# Editing an antibody Fv against pyruvate synthase subunit PorD

The site on pyruvate synthase subunit PorD poses a problem of mixed chemistry. Its helices and loops set phenylalanine, methionine, isoleucine, prolines and cysteines among acidic and amide side chains, so a binder has to cover nonpolar surface without stranding polar groups away from water. Every structure and every effect on binding described here is a computational prediction, not a measurement.

Target sequence: MAFNGGVVSEPGSTRRNKTGSWRTFKPILDKEKCNDCDNCIMFCPEGVINKEHDINYDFCKGCGICAEECPVEAIKMIRE

Starting design: VH: QVQLVQSGSELKKPGASVKVSCKASEYTFGSFILNWVKQAPGQGFEWMGWIIAFNGRQTYAQGFTGRFVFSLDTSVSTAYLQISSLKAEDTATYYCANRKRSTLPYWGQGTTVTVSS VL: DVVMTQTPPSLPVNPGEPASISCRSSQSLLNSKGDNYLHWYLQKPGQSPQLLIYKASNRFSGVPDRFSGSGSGTDFTLKISWVEAEDVGVYFCSQGVGSSSTFGGGTKLEIK

Modelled complex:
Amino acid sequence: MAFNGGVVSEPGSTRRNKTGSWRTFKPILDKEKCNDCDNCIMFCPEGVINKEHDINYDFCKGCGICAEECPVEAIKMIRE
Amino acid sequence: QVQLVQSGSELKKPGASVKVSCKASEYTFGSFILNWVKQAPGQGFEWMGWIIAFNGRQTYAQGFTGRFVFSLDTSVSTAYLQISSLKAEDTATYYCANRKRSTLPYWGQGTTVTVSS
Amino acid sequence: DVVMTQTPPSLPVNPGEPASISCRSSQSLLNSKGDNYLHWYLQKPGQSPQLLIYKASNRFSGVPDRFSGSGSGTDFTLKISWVEAEDVGVYFCSQGVGSSSTFGGGTKLEIK
Repeated sequence: MAFNGGVVSEPGSTRRNKTGSWRTFKPILDKEKCNDCDNCIMFCPEGVINKEHDINYDFCKGCGICAEECPVEAIKMIRE
Repeated sequence: QVQLVQSGSELKKPGASVKVSCKASEYTFGSFILNWVKQAPGQGFEWMGWIIAFNGRQTYAQGFTGRFVFSLDTSVSTAYLQISSLKAEDTATYYCANRKRSTLPYWGQGTTVTVSS
Repeated sequence: DVVMTQTPPSLPVNPGEPASISCRSSQSLLNSKGDNYLHWYLQKPGQSPQLLIYKASNRFSGVPDRFSGSGSGTDFTLKISWVEAEDVGVYFCSQGVGSSSTFGGGTKLEIK
């Protein structure tokens, strides 16, 4: 009978865990609702939404413009 | 509710400059796309362009690419329209409006600029 | 650029009667998925414009159901099924395709 104790973090693991950026909300795009107007692409300040309406979360700052500009409300801001 | 409060009306001579301010009720200024719209006396609206509050990226309508400059002061949630080398045809009420879902649902009260000699 | 043409430029109406305003666009405002990017605004005397109808036929929040929009592509109509004193002002159609906005010349609604 054995029990594995807790996990021990390696030195330096905190710099990898800093991928939890300060972004409070992230956009979630529902492609079923999307009407292909491309407002989100046009107005994204960081240019992180491609023609397939995929969002590059590595560079998204969570500003919310895409959700505010979507005329069919296909984009919602979700707390992370 | 979003509120946009503009600076007061201005009387100017030809050749002068004017700077109109548009202050947002704070909160989500970084998500605003501030549009500027001109309404000449007794006339309809001319869309002048917009500025994205988040990073200052801006677009000007044709006809407004010269003497018209949009700017921001994000520390006070304020957008500006500057018009240089004022002409008589610049006499108008200028509105700021926040774009949302391809519409302009929220407008400032307007700033009347009168250019006369 | 897109040109928006409104008719009539002036519309005197008795209280309680219907009103109809036409807007024509030089280019189709119909999106490939069936949405029309045509909007209607009212500017009451001394006030800023207020949004009435978005995407041709959808009433904005707080707009009475006596206002309705119809049409598609290049031809659009705003109807008021009965006019009230508070409806006085100038009505504008607008297109919202892409990043720009273009407005019609306006229709001034007045009570006779």

Numbering is sequential along each chain and follows no antibody scheme. Binder residues are labelled VH or VL, and the residues they contact always belong to the target. Each design is made from the running best, which at first is the starting design.

Design 1. The edits are VH F54→S, VH R57→F and VL K55→N. VH F54 lies against target P45, K61 and C63, while VH R57 and VL K55 hydrogen-bond to the backbones of M42 and P71, respectively. The design ranks worse and is set aside. Its placement on the target is uncertain, so the cause can only be inferred: a broad ring contact and both backbone bonds are put at risk together.

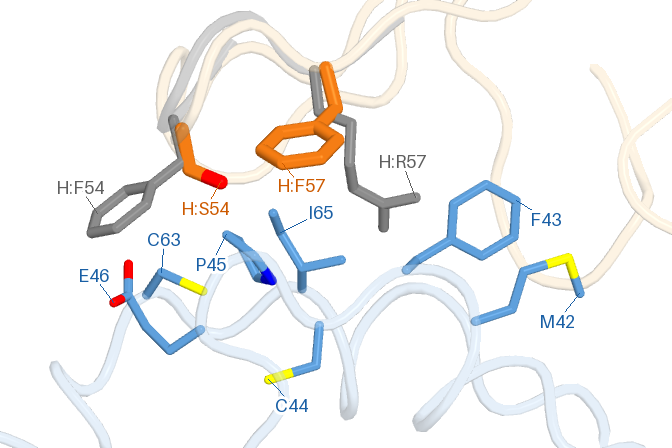
VH R57→F and F54→S laid onto the earlier design's pose near target M42, P45 and C63, with old side chains gray, new ones orange and target residues blue. The close-ups each come from a single predicted structure, whose polar contacts are dashed; the text goes by what most predictions agree on, which may be fewer bonds.

Design 2. VH G30→V and VH F54→L are combined with VL Y37→S. The glycine grazes target I65, the phenylalanine covers the P45 patch, and the tyrosine bonds to N35 while resting on P71. A large loss of binding is predicted, and the starting design stays. No reliable pose emerges. Removing an aromatic ring from each chain plausibly costs packing, though replacing glycine may also strain CDR-H1.

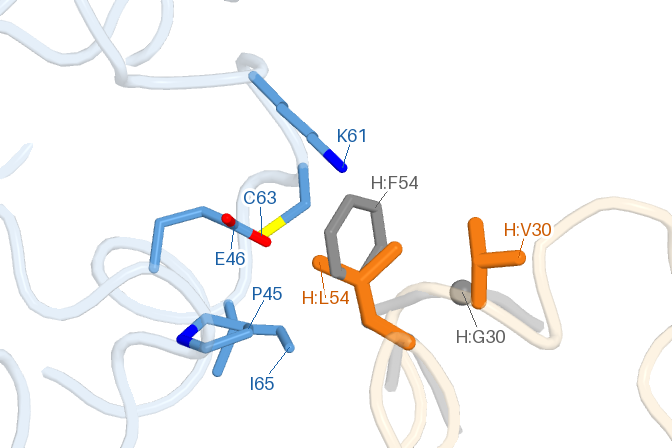
VH F54→L and G30→V, with target P45, K61, C63 and I65.

Design 3. This design carries VH F54→Y, VH R57→S and VL D35→Y. The original residues supply, in turn, the ring on target P45, a bond to the M42 backbone and a bond to N35. It ranks far worse and is dropped. The complex cannot be modelled with confidence. Since phenylalanine to tyrosine only adds a hydroxyl, the other edits are the likelier suspects on chemical grounds.

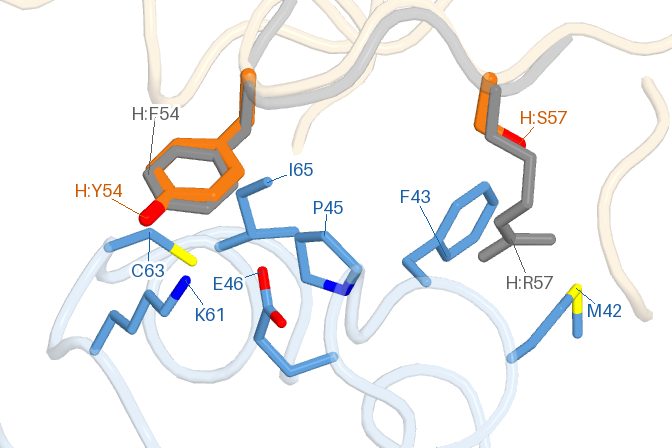
VH F54→Y and R57→S beside target M42, P45, K61 and C63.

Design 4. VH F54→Y now comes with VL V97→R and VL S99→D. VH F54 sits on the P45 patch, VL V97 has no persistent target contact, and VL S99 touches M42 and F43. Predicted binding is essentially unchanged, and the running best stands. The tyrosine and aspartate keep their predecessors' contacts, the arginine finds no steady partner, and VL K33 loses its bond to the target C34 backbone. Tyrosine therefore seems tolerable at VH 54, at least in this company.

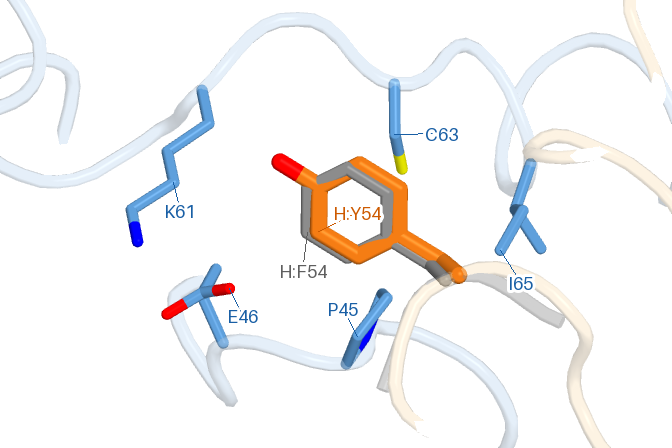
VH F54→Y against target P45, K61 and C63.

Design 5. VH I33→W enlarges a residue that touches target F43, I65 and E69, and VH I52→V shortens another that touches F43. The pair is predicted to impair binding severely and is not kept. There is no trustworthy pose to inspect, but an indole may be too bulky for the space beside F43, while valine may leave a gap.

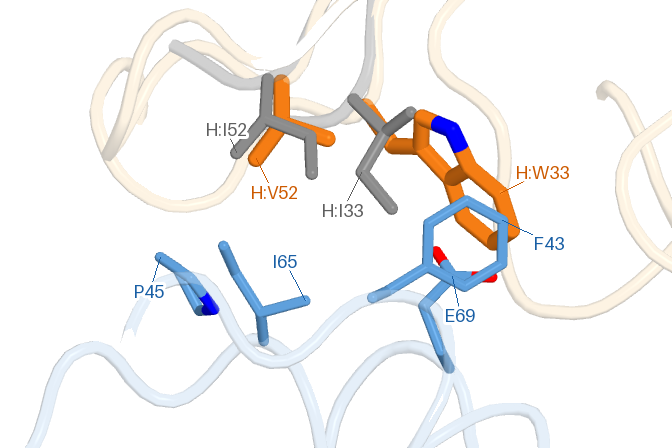
VH I33→W and I52→V laid onto the earlier design's pose, with target F43, I65 and E69.

Design 6. VH I52→V is paired with VH R99→S. Both original residues lie against target F43, and the arginine also forms a salt bridge with E69. The result is a predicted loss, leaving the running best in place. Valine only brushes F43, and serine hydrogen-bonds to E69 but gives up the charge pair and the F43 contact. VH R101 loses contacts with E69 and P71, although VH W50 and S102 gain others. Thinner packing around F43 is a reasonable explanation.

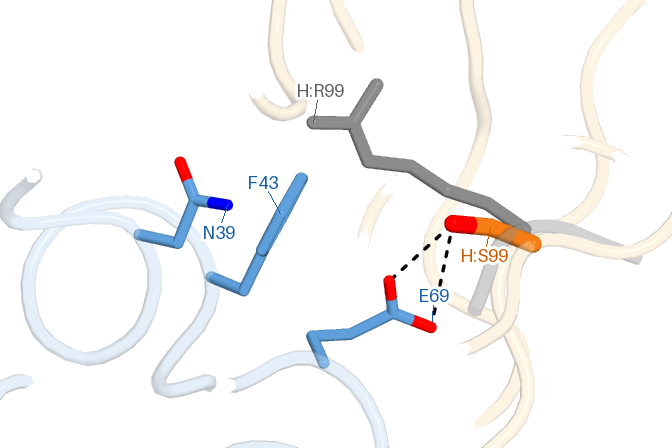
VH R99→S among target N39, F43 and E69.

Design 7. VH I52→V, at the contact with target F43, is joined by VL Y37→W, where tyrosine bonds to N35 and leans on P71. This design ranks worse and is discarded. Its pose is unresolved. Tryptophan lacks the hydroxyl and may not reproduce the N35 bond, but the valine could equally be responsible.

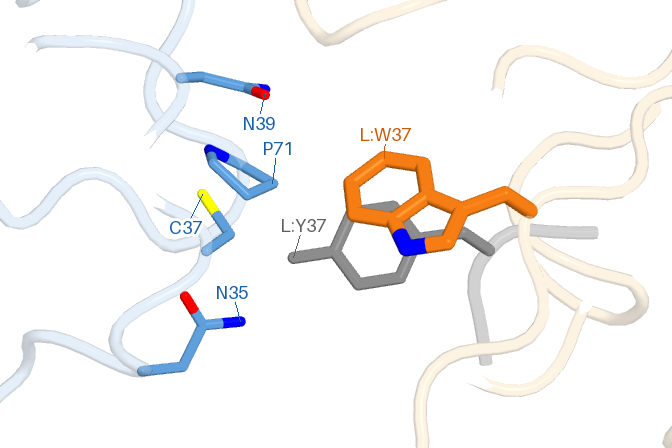
VL Y37→W near target N35, C37 and P71.

Design 8. The edits are VH R99→L, VL D35→V and VL S99→N. The arginine meets target F43 and E69, the aspartate bonds to N35, and the serine touches M42 and F43. Together the edits are predicted to diminish binding sharply, and none is retained. No dependable pose is available. Leucine and valine cannot offer side-chain hydrogen bonds, which may leave polar target groups without partners.

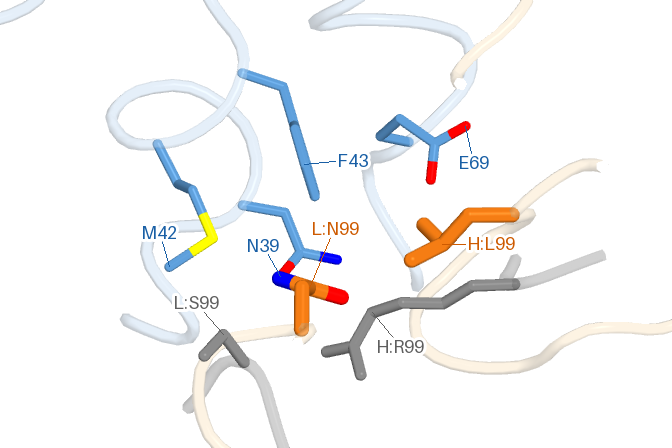
VL S99→N and VH R99→L, with target M42, F43 and E69.

Design 9. VH S31→D, R57→F and R99→D alter all the VH CDRs. The serine lightly touches target C63, I65 and E68, VH R57 bonds to the M42 backbone, and VH R99 pairs with E69. The design ranks far worse and is set aside. Although its geometry is uncertain, repulsion is a plausible cause, since both aspartates replace residues close to target glutamates.

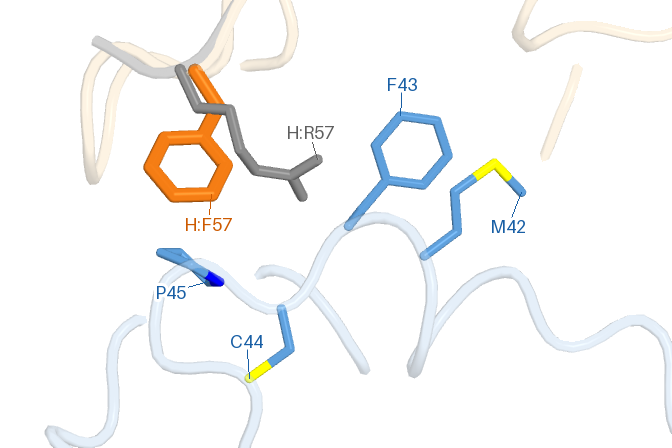
VH R57→F laid onto the earlier design's pose, beside target M42, F43, C44 and P45.

Design 10. VH S31→Y replaces the small residue near target I65 and E68, and VH N55→I replaces one that touches P45 and bonds to its backbone. A loss is predicted, so the starting design remains the running best. The model does not settle on a pose. Isoleucine cannot make the asparagine's hydrogen bond, and tyrosine may fit poorly at VH 31.

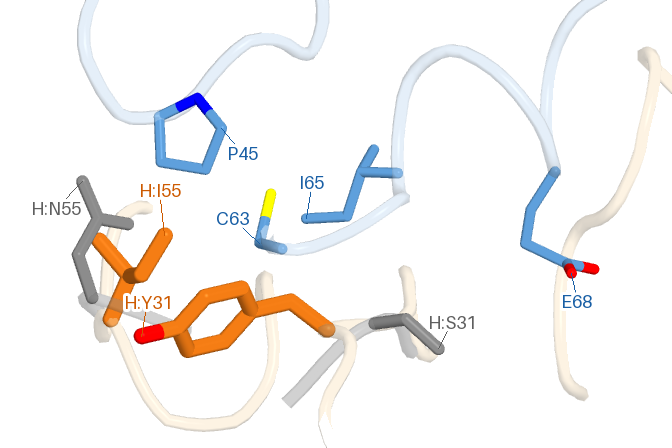
VH N55→I and S31→Y laid onto the earlier design's pose, with target P45, I65 and E68.

Design 11. VH S31→I comes with VL N31→L and VL S32→K. VH S31 skims target C63, I65 and E68, VL N31 bonds to the N35 backbone, and VL S32 only just reaches N35. The combination is predicted to boost binding and becomes the running best. Isoleucine packs against I65 and E68, leucine against N35 and C37, and lysine forms a salt bridge with D36. Elsewhere, VH R99 trades its E69 salt bridge for a bond to N39, and VL K33 shifts its backbone partner from C34 to E32. Fuller packing and the new charge pair probably help, but no edit can be credited alone.

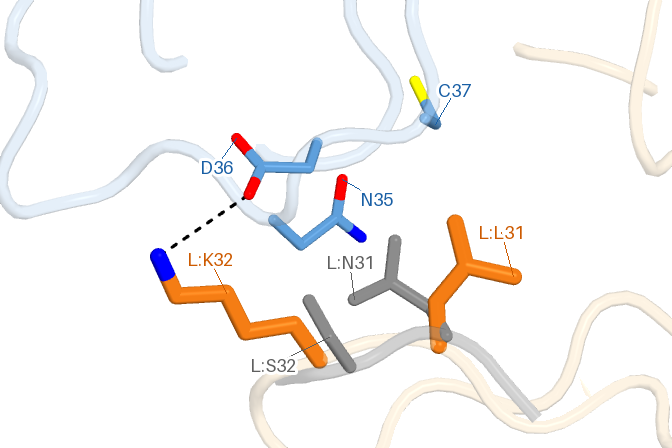
VL N31→L and S32→K with target N35, D36 and C37, the old binder laid onto the new pose.

Design 12. The edits are VH I31→F, VL L31→I and VL D35→G. Beforehand, VH I31 contacts target I65 and E68, VL L31 contacts N35 and C37, and VL D35 bonds to N35. This ranks worse than design 11, which is kept. Phenylalanine meets C63 instead, isoleucine moves to P71, and glycine has no lasting contact. VH R99 regains its E69 salt bridge while losing the N39 bond. Side-chain shape may matter at both positions 31, beyond simple hydrophobicity, though the glycine clouds that reading.

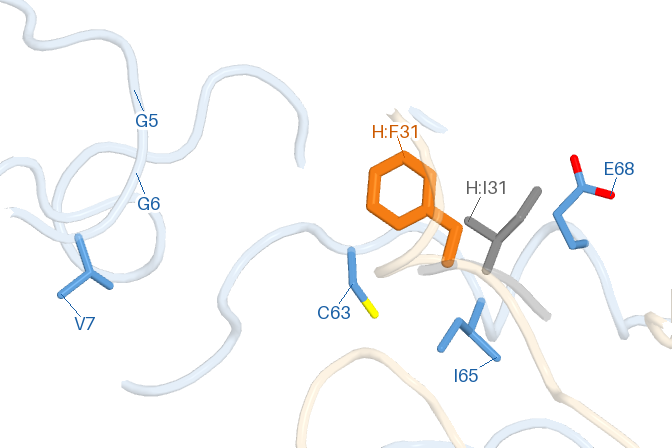
VH I31→F near target C63, I65 and E68.

Design 13. VH R57→L accompanies VL K33→W and VL G98→Y. The arginine bonds to the target M42 backbone, the lysine bonds to the E32 backbone and lies along target K33 to N35, and the glycine grazes N39 and M42. The ranking hardly moves, and design 11 stays. Leucine rests on P45, tryptophan bonds to the backbone of target K33 and C34, and tyrosine just brushes M42. VL D35 and VL K55 lose their hydrogen bonds. Gains and losses may cancel, and the VH R57 bond appears replaceable in this setting.

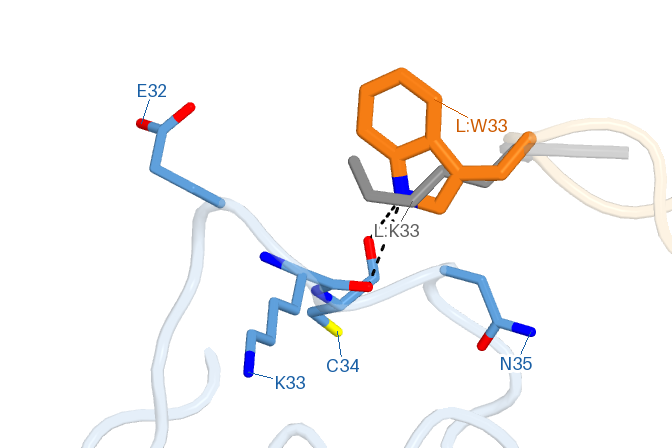
VL K33→W alongside target E32, K33, C34 and N35.

Design 14. VH T28→N changes a residue with no stable target contact, and VH S102→T changes one that hydrogen-bonds to N39. The pair is predicted to improve binding, and both edits pass into the new running best. Threonine gives up the N39 bond and packs against P71, while VH N28 still has no steady partner. VH I52 gains contact with P45 and VH N55 bonds to E46, whereas VL Y37 leaves C37 and VL K55 loses its P71 bond. The added methyl group may suit the proline ring, although the two edits are not separated.

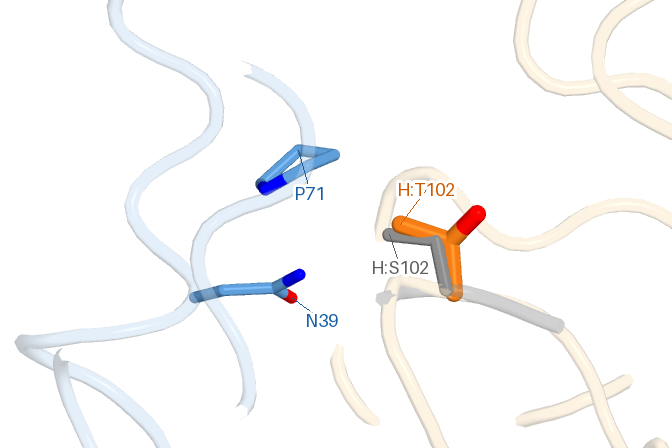
VH S102→T with target N39 and P71.

Design 15. VH F54→Y and VL S99→D are tried with VH N55→D. The phenylalanine covers target P45, K61 and C63, the serine now only skims M42 and F43, and the asparagine bonds to E46 and the P45 backbone. The outcome is a predicted loss against design 14, which stays. VH D55 still touches P45 but makes neither bond, tyrosine swaps K61 for I65, and VL D99 meets M42. Because the other two edits are tolerated in design 4, suspicion falls on VH D55, whose side chain cannot donate a hydrogen bond and brings negative charge toward E46.

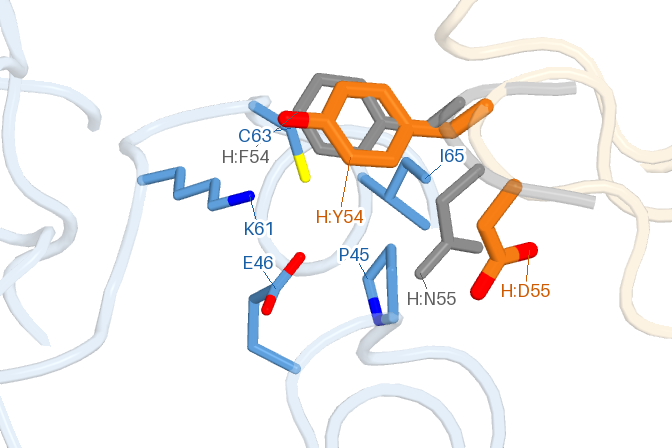
VH F54→Y and N55→D near target P45, E46, K61 and I65.

Design 16. The edits are VH F54→I, VH T102→H and VL G98→Y. The phenylalanine spans target P45, K61 and C63, the threonine sits on P71, and the glycine grazes M42. The design ranks worse and is not adopted. Isoleucine reaches only P45, the VH N55 bond to E46 disappears, and tyrosine makes no steady contact. Histidine touches C37, N39 and P71 and bonds to N39. Reduced coverage by CDR-H2 may outweigh whatever the histidine adds.

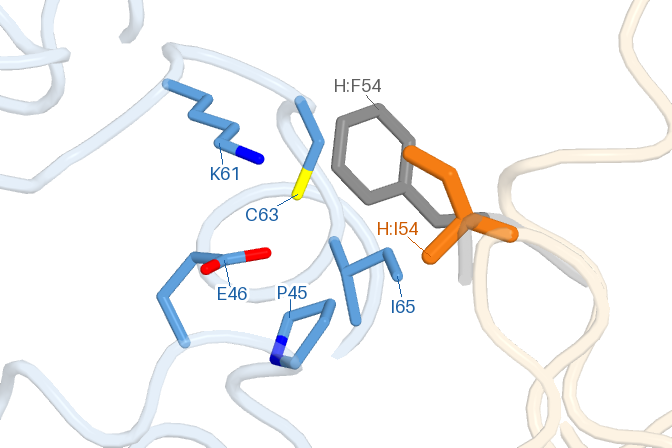
VH F54→I with target P45, K61 and C63.

Design 17. VH T102→G removes the side chain on target P71, and VL S99→D replaces a serine at the fringe of M42 and F43. These edits are predicted to diminish binding and are left out. Glycine makes only glancing contact with N39, aspartate lies against M42 and F43, and VH R101 no longer packs against E73. As the aspartate is tolerated in design 4, lost P71 packing or a more flexible CDR-H3 is the likelier cause.

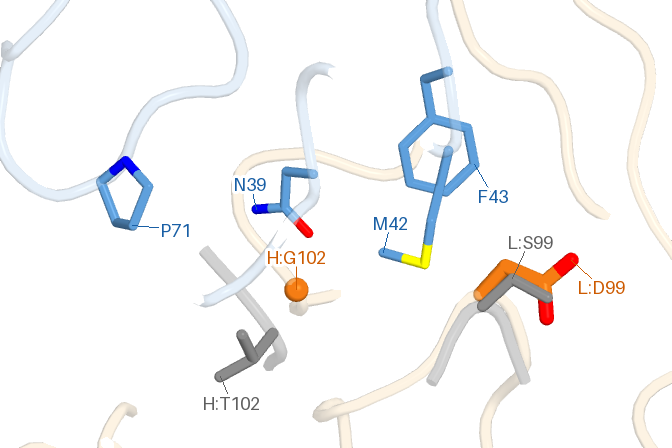
VL S99→D and VH T102→G, with target N39, M42, F43 and P71.

The overall best is design 14, which carries VH T28→N, S31→I and S102→T together with VL N31→L and S32→K. It ranks far better than the starting design, and its interface is predicted with moderate confidence.

Final design: VH: QVQLVQSGSELKKPGASVKVSCKASEYNFGIFILNWVKQAPGQGFEWMGWIIAFNGRQTYAQGFTGRFVFSLDTSVSTAYLQISSLKAEDTATYYCANRKRTTLPYWGQGTTVTVSS VL: DVVMTQTPPSLPVNPGEPASISCRSSQSLLLKKGDNYLHWYLQKPGQSPQLLIYKASNRFSGVPDRFSGSGSGTDFTLKISWVEAEDVGVYFCSQGVGSSSTFGGGTKLEIK

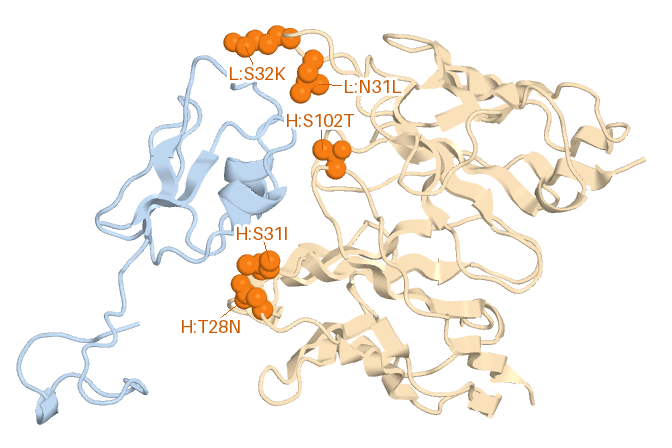
The whole final complex, with the target pale blue, the binder pale orange and the side chains that differ from the start as orange spheres.

The predictions favor close packing over the target's F43, P45 and I65. VH I33, W50, I52 and R99 surround F43, an aromatic ring at VH 54 spans P45, K61 and C63, and isoleucine at VH 31 reaches I65 and E68. Leucine at VL 31 covers C37, while threonine at VH 102 and tyrosine at VL 37 share P71.

Around that packing, they favor positive charges and hydrogen-bond donors. VH K100, VH R101 and VL K32 pair with target E68, E73 and D36, respectively, although the first two are never edited. VH N55 bonds to E46 and the P45 backbone, and VL Y37 bonds to N35. VH 57, VL 33 and VL 97 to 99 appear to allow some substitution.

The predictions disfavor designs that shorten VH I52, remove the ring at VH 54, replace VH R99 or VL Y37, put large aromatics at VH 31 or 33, or reduce VH 102 to glycine. They also disfavor aspartate at VH 31, 55 or 99, near the target's glutamates. Because every design combines edits, these preferences are inferences about single positions, and whether any design really binds remains unknown.